The target is a tail assembly chaperone.

Target sequence: MGAAEFKLTAPIKRGEDTIEVLELREPTAKDIKVLGFPITGEKRVDAAVVYDYIERLAAIPPSTVDQISASDFIGLMALVLGFFGGAPE

Starting nanobody, numbered sequentially along the chain: EVQLVESGGGLVQAGGSLRLSCAASGSLAGVLFIGWYRQAPGKQRVVVASIINSGILLYSNSVKGRFTISRDNAKNTVYLQMNSLKPEDTAVYYCWLLDSDLLQYWGQGTQVTVSS

Co-folded model of the target and the binder:
Amino acid sequence: MGAAEFKLTAPIKRGEDTIEVLELREPTAKDIKVLGFPITGEKRVDAAVVYDYIERLAAIPPSTVDQISASDFIGLMALVLGFFGGAPE
Amino acid sequence: EVQLVESGGGLVQAGGSLRLSCAASGSLAGVLFIGWYRQAPGKQRVVVASIINSGILLYSNSVKGRFTISRDNAKNTVYLQMNSLKPEDTAVYYCWLLDSDLLQYWGQGTQVTVSS
């Protein structure tokens, strides 16, 4: 089980703390039970579910997730989708 | 719809190098990210490297320092330079992208086999 690190290009705040790096733990079966899959059908991505995975896997509140820049969010989407991927073999 | 075609796989001895290519059938402008994942027999897929539309490069910890992702916008092609290859790098490598409509696309894969 490995963590993924993502260095934000636009730092965000959690309370008085400045966050420059997010660490995302690997999802478990429990996370999938709670959140579902971020992929619907064969290939469409549900960005709202990705948002929920960022919140849960990085252990940051929605008010902190809301601050993530659009370009950094796209990078985090790649990390989150990397845990799930596309069509199974 | 975008078609992705991987090439450059093959058999190589441990410590060797390979360069994978991923040719896209259309422009890569506007895609949110493009990158590579791999899947070894009997194992879950693993994201290897990606390029975000902002230009940020992402690598998994297992390949940092050994693999380099790059792209040639004029040729609509993405590359994965793989150095210091290890037997555990043996897998089918897939090119993969997310477009601006949040649709994912994958190529057919190219086999990389690293012998000890």

Every structure and change in binding here comes from a model's prediction, and none has been measured.

## Trial 1: Leu98Phe and Leu102Ile

We begin in the binder's CDR3 loop, with Leu98Phe and Leu102Ile. Both leucines rest against target Val45, and Leu102 also forms a backbone hydrogen bond with it.

The predicted interaction loses a great deal of strength against the parent sequence, which we keep. The model cannot place the variant reliably, so there are no new contacts to read. A rigid ring or a branch close to the backbone may fit poorly here.

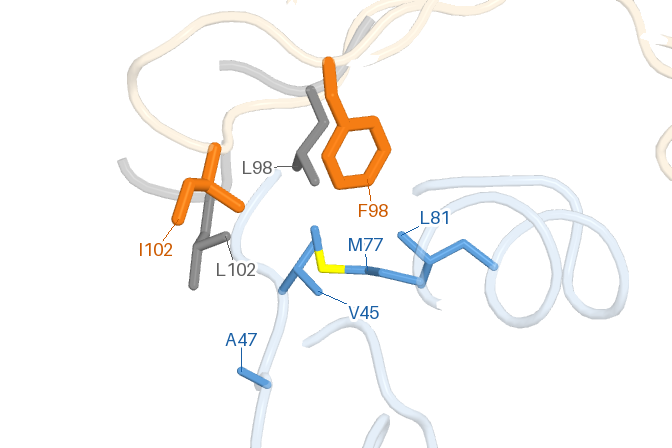
Leu98Phe and Leu102Ile near target Val45, Ala47, Met77 and Leu81, with old side chains gray, new ones orange and target residues blue. Dashes in these pictures mark polar contacts in a single prediction; some don't hold up in repeat predictions, and the text doesn't count them.

## Trial 2: Ser50Glu and Leu103Met

Next come Ser50Glu in CDR2 and Leu103Met in CDR3. Ser50 only grazes target Ala78, while Leu103 lies against target Lys43 and Arg44.

Introduced into this binder, the pair impairs predicted binding, and we set it aside. Both new residues keep the old contacts, but others shift, and binder Trp106 loses target Lys43. The contacts give no clear explanation, though a carboxylate may be unwelcome beside nonpolar Ala78.

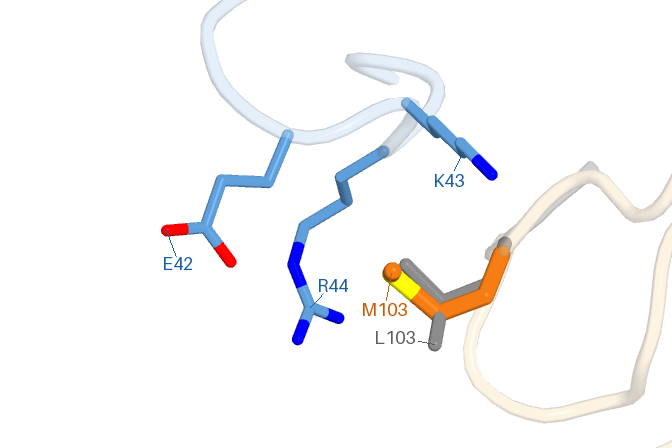
Leu103Met with target Glu42, Lys43 and Arg44.

## Trial 3: Ser54Glu and Ile56Leu

Ser54Glu and Ile56Leu both sit in CDR2. Ser54 brushes target Ser71, and Ile56 leans on target Thr9.

In this binder, the edits sharply reduce predicted binding, so the parent sequence stands. No dependable complex emerges. Glutamate might be repelled by nearby target Asp72, but we cannot separate that from the change at 56.

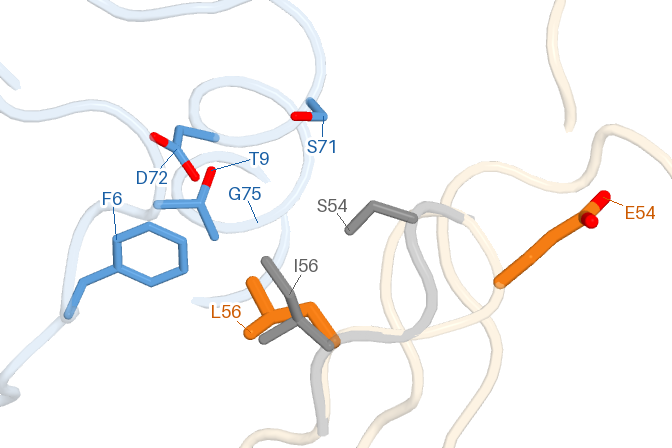
Ser54Glu and Ile56Leu, overlaid on the earlier pose, with target Thr9, Ser71 and Asp72.

## Trial 4: Ile52Arg and Leu103Gly

Now take Ile52Arg and Leu103Gly. In CDR2, Ile52 covers Ile74 and Gly75 on a target helix, while Leu103 meets target Lys43 and Arg44.

Of the two, parent sequence and variant, the better predicted binder is by far the parent sequence, which stays. The variant's placement is uncertain. Arginine brings charge to a nonpolar patch, and glycine removes a side chain and loosens the loop, so either could be responsible.

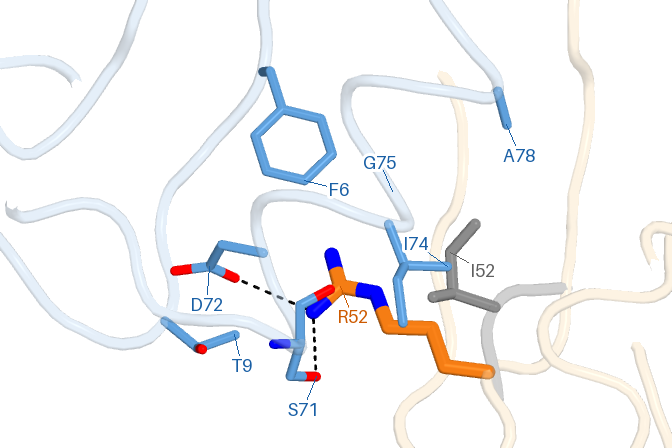
Ile52Arg with target Asp72, Ile74, Gly75 and Ala78.

## Trial 5: Leu98Pro and Leu102Ile

We return to the two leucines that touch target Val45, with Leu98Pro and Leu102Ile.

With the binder modified this way, its predicted affinity falls steeply, and we drop both edits. The model settles on no trustworthy arrangement. Proline restricts the backbone and has no amide hydrogen, so it may distort CDR3, although the isoleucine could also be at fault.

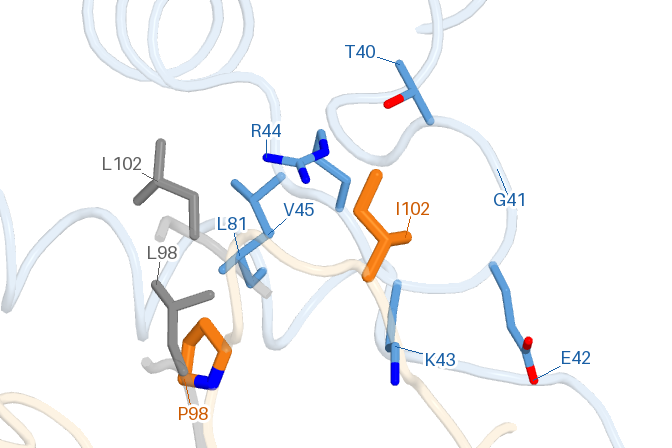
Leu98Pro and Leu102Ile, overlaid on the earlier pose, with target Arg44, Val45 and Leu81.

## Trial 6: Ile52Trp and Ile56Lys

Here the edits are Ile52Trp and Ile56Lys. The first isoleucine contacts target Ile74 and Gly75, and the second contacts target Thr9.

We can label this pair strongly affinity-reducing in the prediction, and the parent sequence remains. How the variant would sit is unresolved. Tryptophan may be too bulky so close to the helix, which leaves us unable to judge the lysine.

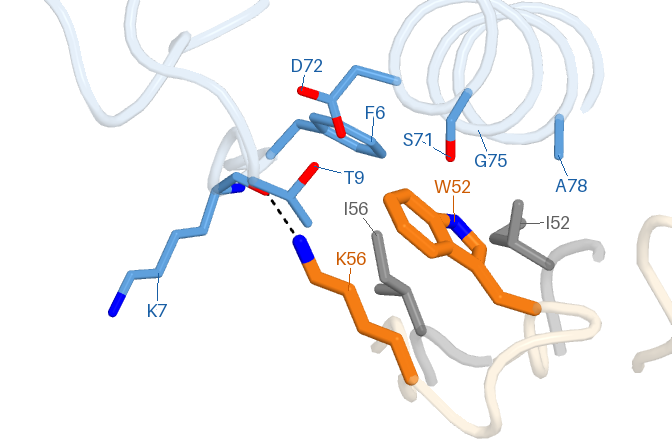
Ile52Trp and Ile56Lys with target Thr9, Asp72, Gly75 and Ala78.

## Trial 7: Asp101Ser and Leu102Ile

Consider Asp101Ser and Leu102Ile, neighbors in CDR3. The backbone of Asp101 hydrogen-bonds to target Arg44, and Leu102 meets target Val45 through both backbone and side chain.

The variant's modelled interaction is far weaker than that of the parent sequence, so neither edit is kept. Again we get no credible complex. Leu102Ile has now appeared in three such variants, which suggests that its branching suits this spot poorly, though we have not seen it alone.

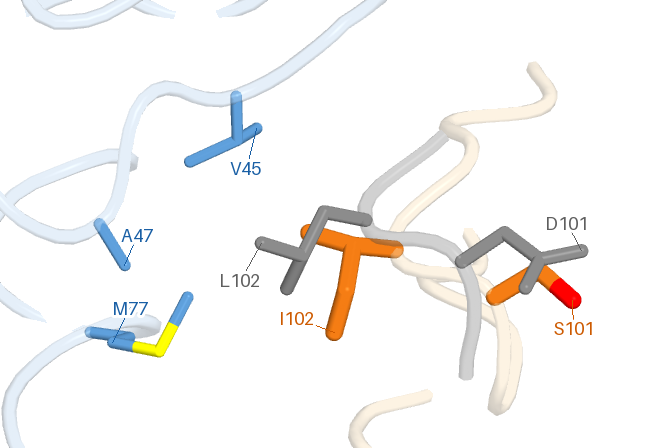
Asp101Ser and Leu102Ile, overlaid on the earlier pose, with target Val45, Ala47 and Met77.

## Trial 8: Leu58Trp and Leu103Asp

This trial pairs Leu58Trp with Leu103Asp. Leu58, in CDR2, touches target Phe6 and Gly75, and Leu103 lies along target Lys43 and Arg44.

Together they severely impair predicted binding and are discarded. The model is unsure where this binder belongs. Tryptophan may overfill its site, and aspartate, despite the positive charges nearby, gives up leucine's nonpolar surface.

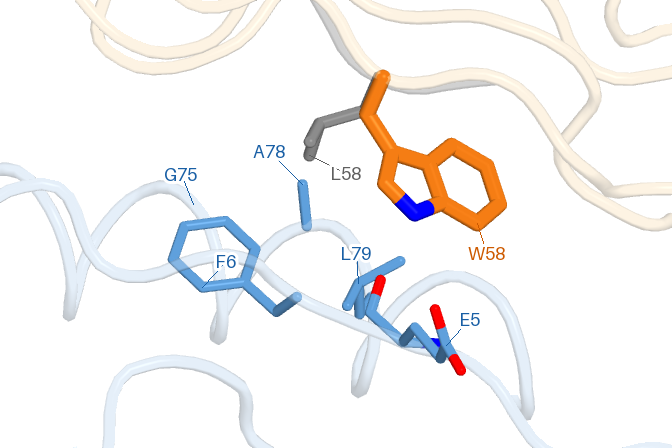
Leu58Trp, overlaid on the earlier pose, with target Phe6, Gly75 and Leu79.

## Trial 9: Leu58Phe and Gln104Leu

Now we have Leu58Phe and Gln104Leu. Leu58 contacts target Phe6 and Gly75. Gln104, in CDR3, touches target Lys43 and Val45 and shares a backbone hydrogen bond with Lys43.

These edits boost predicted binding, and the variant becomes the parent sequence. Phe58 keeps target Phe6 and trades Gly75 for Leu79. Leu104 preserves the glutamine's contacts and adds target Ile39. Both plausibly bury more hydrophobic surface, but we cannot divide the credit.

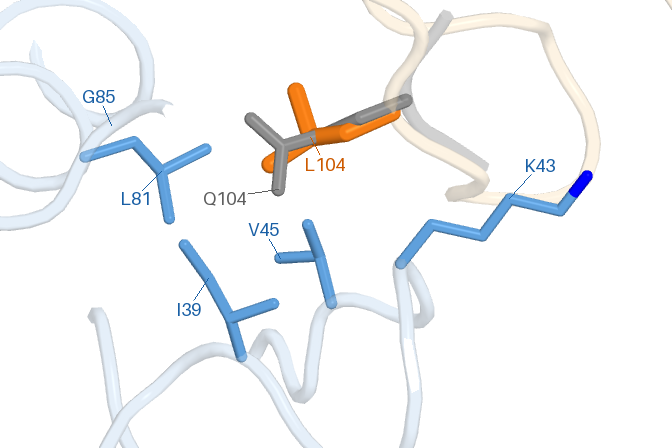
Gln104Leu with target Ile39, Lys43 and Val45.

## Trial 10: Ile56Arg and Leu102Met

Next are Ile56Arg and Leu102Met. Ile56 rests on target Thr9, and in the current parent sequence Leu102 makes just its backbone hydrogen bond with target Val45.

Between parent sequence and variant, the better predicted binder is the variant, so we carry both edits forward. Arg56 lies against target Phe6 and Thr9, hydrogen-bonds to the Lys7 backbone and forms a salt bridge with Asp72. Met102 keeps the backbone bond and nestles among target Val45, Ala47 and Met77. Binder Ser54 also gains a hydrogen bond to target Ser71, and binder Leu98 reaches target Met77.

Arginine's long stem and branched, charged tip can probably serve several partners at once, while flexible methionine may reach where leucine and isoleucine do not. Either or both could drive the gain.

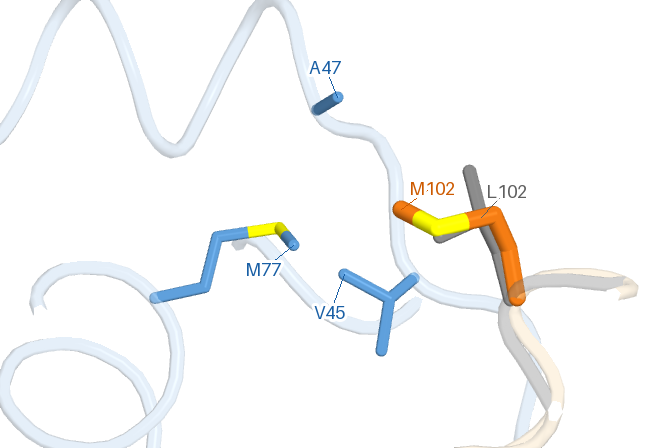
Leu102Met with target Val45, Ala47 and Met77.

## Trial 11: Phe33Val and Ser54Lys

We turn to Phe33Val in CDR1, along with Ser54Lys. Phe33 spans target Ala78 and Leu81, and Ser54 hydrogen-bonds to target Ser71.

So modified, the binder's expected affinity drops sharply, and we keep the parent sequence. Val33 reaches only Ala78, and Lys54 finds no stable partner. Framework residues Tyr37 and Arg45 also lose hydrogen bonds to the target's backbone. Valine seems too short for its site, and lysine too long to replace serine's close bond.

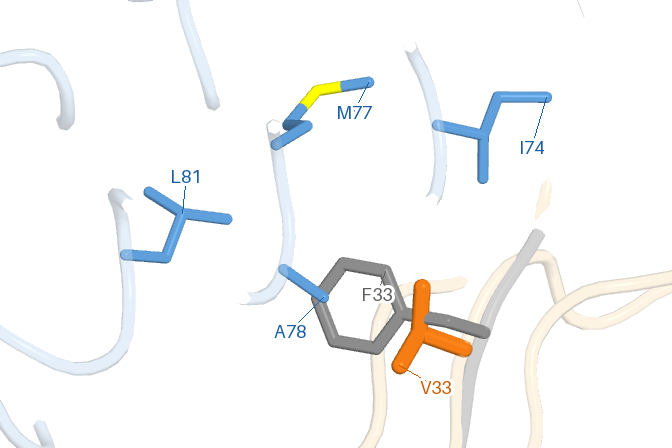
Phe33Val with target Ile74, Met77, Ala78 and Leu81.

## Trial 12: Phe33Tyr and Phe58Leu

Phe33Tyr adds a hydroxyl to the ring touching target Ala78 and Leu81. Phe58Leu restores the starting residue where phenylalanine meets target Phe6 and Leu79.

The predicted verdict is strongly affinity-reducing, and neither edit survives. Tyr33 keeps its contacts and adds target Ile74, but Leu58 exchanges Leu79 for Gly75, and binder Arg56 loses target Phe6. The ring at 58 may help organize its neighbors, or the hydroxyl at 33 may be costly to bury.

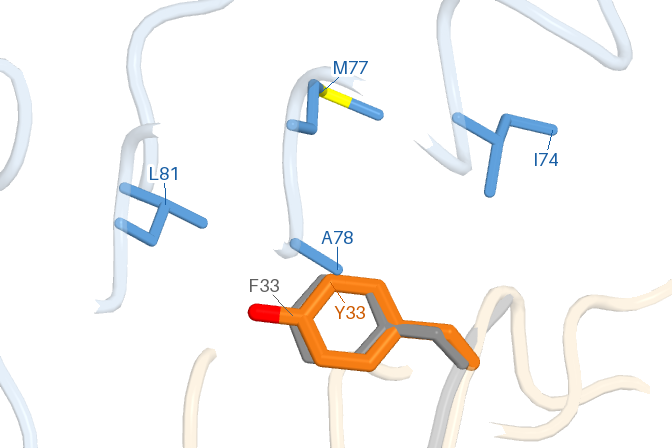
Phe33Tyr with target Ile74, Ala78 and Leu81.

## Trial 13: Leu98Ile and Leu104Val

Back in CDR3, we have Leu98Ile and Leu104Val. Leu98 touches target Val45 and Met77, while Leu104 touches target Ile39, Lys43 and Val45.

The computed interaction loses much of its strength against the parent sequence, which stays in place. Ile98 swaps Met77 for Leu81, and binder Phe33 loses its own contact with target Leu81. Val104 retains Ile39 and the backbone bond to Lys43, but loses the other side-chain contacts. Both residues remain hydrophobic, so length and branching probably matter.

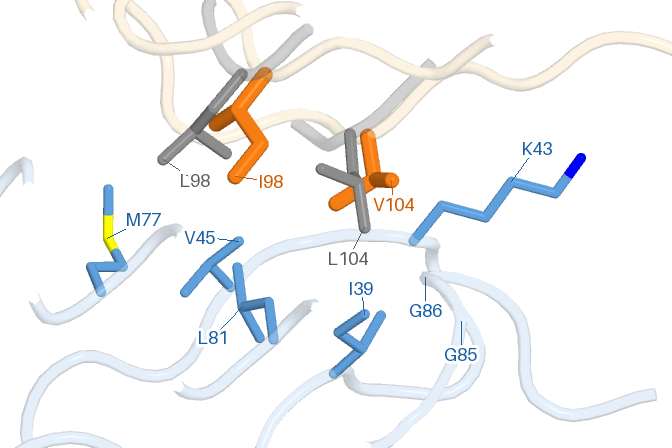
Leu98Ile and Leu104Val with target Ile39, Lys43, Val45, Met77 and Leu81.

## Trial 14: Leu32Tyr and Tyr105Phe

Here we make Leu32Tyr in CDR1 and Tyr105Phe in CDR3. Leu32 sits against target Ile74, and Tyr105 against target Lys43.

Once introduced, the edits impair predicted binding, and we leave them behind. Each new residue keeps the same partner. Elsewhere, binder Tyr37 and Val46 lose hydrogen bonds to the target's backbone, perhaps from a small shift in seating. The local contacts do not explain the loss.

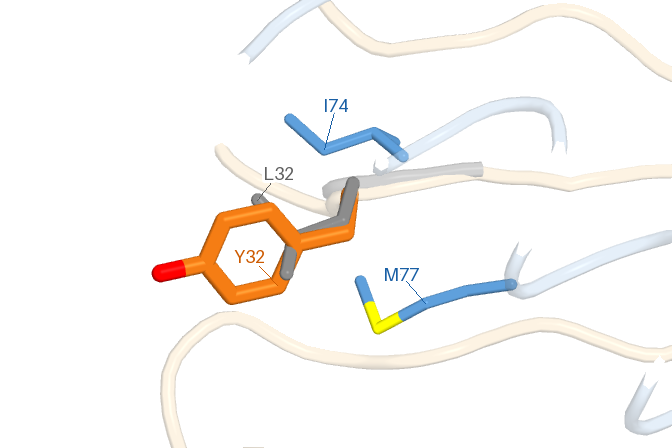
Leu32Tyr with target Ile74 and Met77.

## Trial 15: Ser50Arg and Ile52Asp

Ser50Arg and Ile52Asp both face the target helix. Ser50 skims target Ala78, and Ile52 covers target Ile74 and Gly75.

In this binder, they greatly reduce predicted binding, so the parent sequence holds. Arg50 contacts Ala78 and hydrogen-bonds to the Gly75 backbone, but Asp52 hardly reaches Gly75 and loses Ile74. The new bond apparently cannot offset the cost of lost nonpolar contact and two added charges.

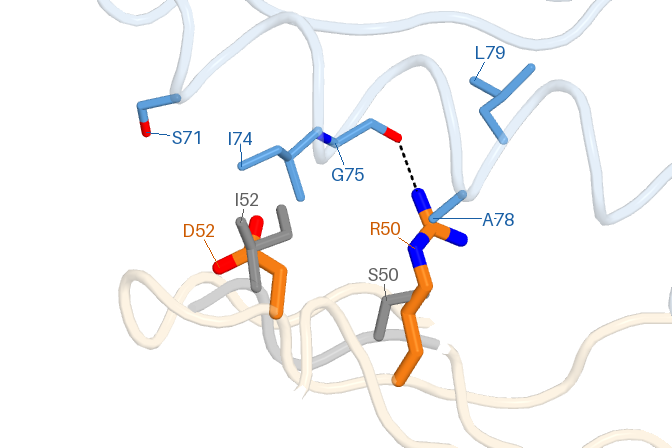
Ser50Arg and Ile52Asp with target Ile74, Gly75 and Ala78.

## Trial 16: Ser50Arg and Arg56Leu

This time Ser50Arg comes with Arg56Leu. Ser50 is at the edge of target Ala78, while Arg56 engages target Phe6, Lys7, Thr9 and Asp72.

Of the two designs, the parent sequence is predicted to bind much better, and we keep it. Arg50 lies against Ala78, but Leu56 only brushes target Thr9 and Ser71. Losing the salt bridge and hydrogen bond is a likely cause, although Arg50 may contribute.

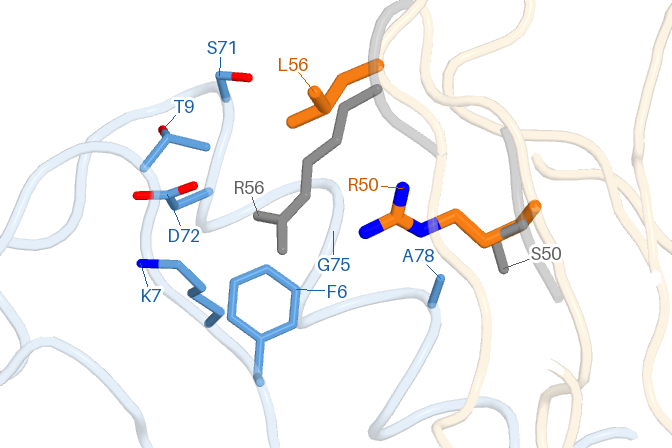
Ser50Arg and Arg56Leu with target Phe6, Lys7, Thr9, Asp72 and Ala78.

## The resulting design

The best design comes from trial 10 and carries Ile56Arg, Leu58Phe, Leu102Met and Gln104Leu. It is predicted to bind far better than the starting nanobody, with a confidently modelled interface.

Final sequence: EVQLVESGGGLVQAGGSLRLSCAASGSLAGVLFIGWYRQAPGKQRVVVASIINSGRLFYSNSVKGRFTISRDNAKNTVYLQMNSLKPEDTAVYYCWLLDSDMLLYWGQGTQVTVSS

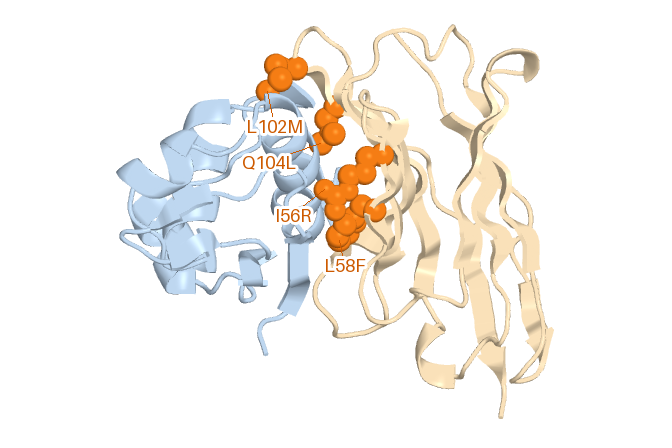
The whole final complex, with the target pale blue, the binder pale orange and the changed side chains as orange spheres.

So what does this target want? Remembering that every edit came paired, the predictions favor a CDR3 that bonds to the backbone of target Lys43 and Val45, with Leu98, Met102 and Leu104 covering the hydrophobic surface around target Ile39, Val45 and Met77. Along the target helix they favor nonpolar Leu32, Phe33 and Ile52, with Phe58 reaching target Phe6 and Leu79.

The favored polar contacts are specific: binder Arg56 with target Asp72 and Lys7, small Ser54 with target Ser71, and framework Tyr37, Arg45 and Val46 with the target's backbone between Gly82 and Ala87.

The predictions argue against charge at binder positions 50, 52 and 54, tryptophan at 52 or 58, and replacing leucine at 98 or 103. They also disfavor isoleucine at 102 and valine at 33 or 104, where a hydrophobic side chain seems to need the right reach and shape as well.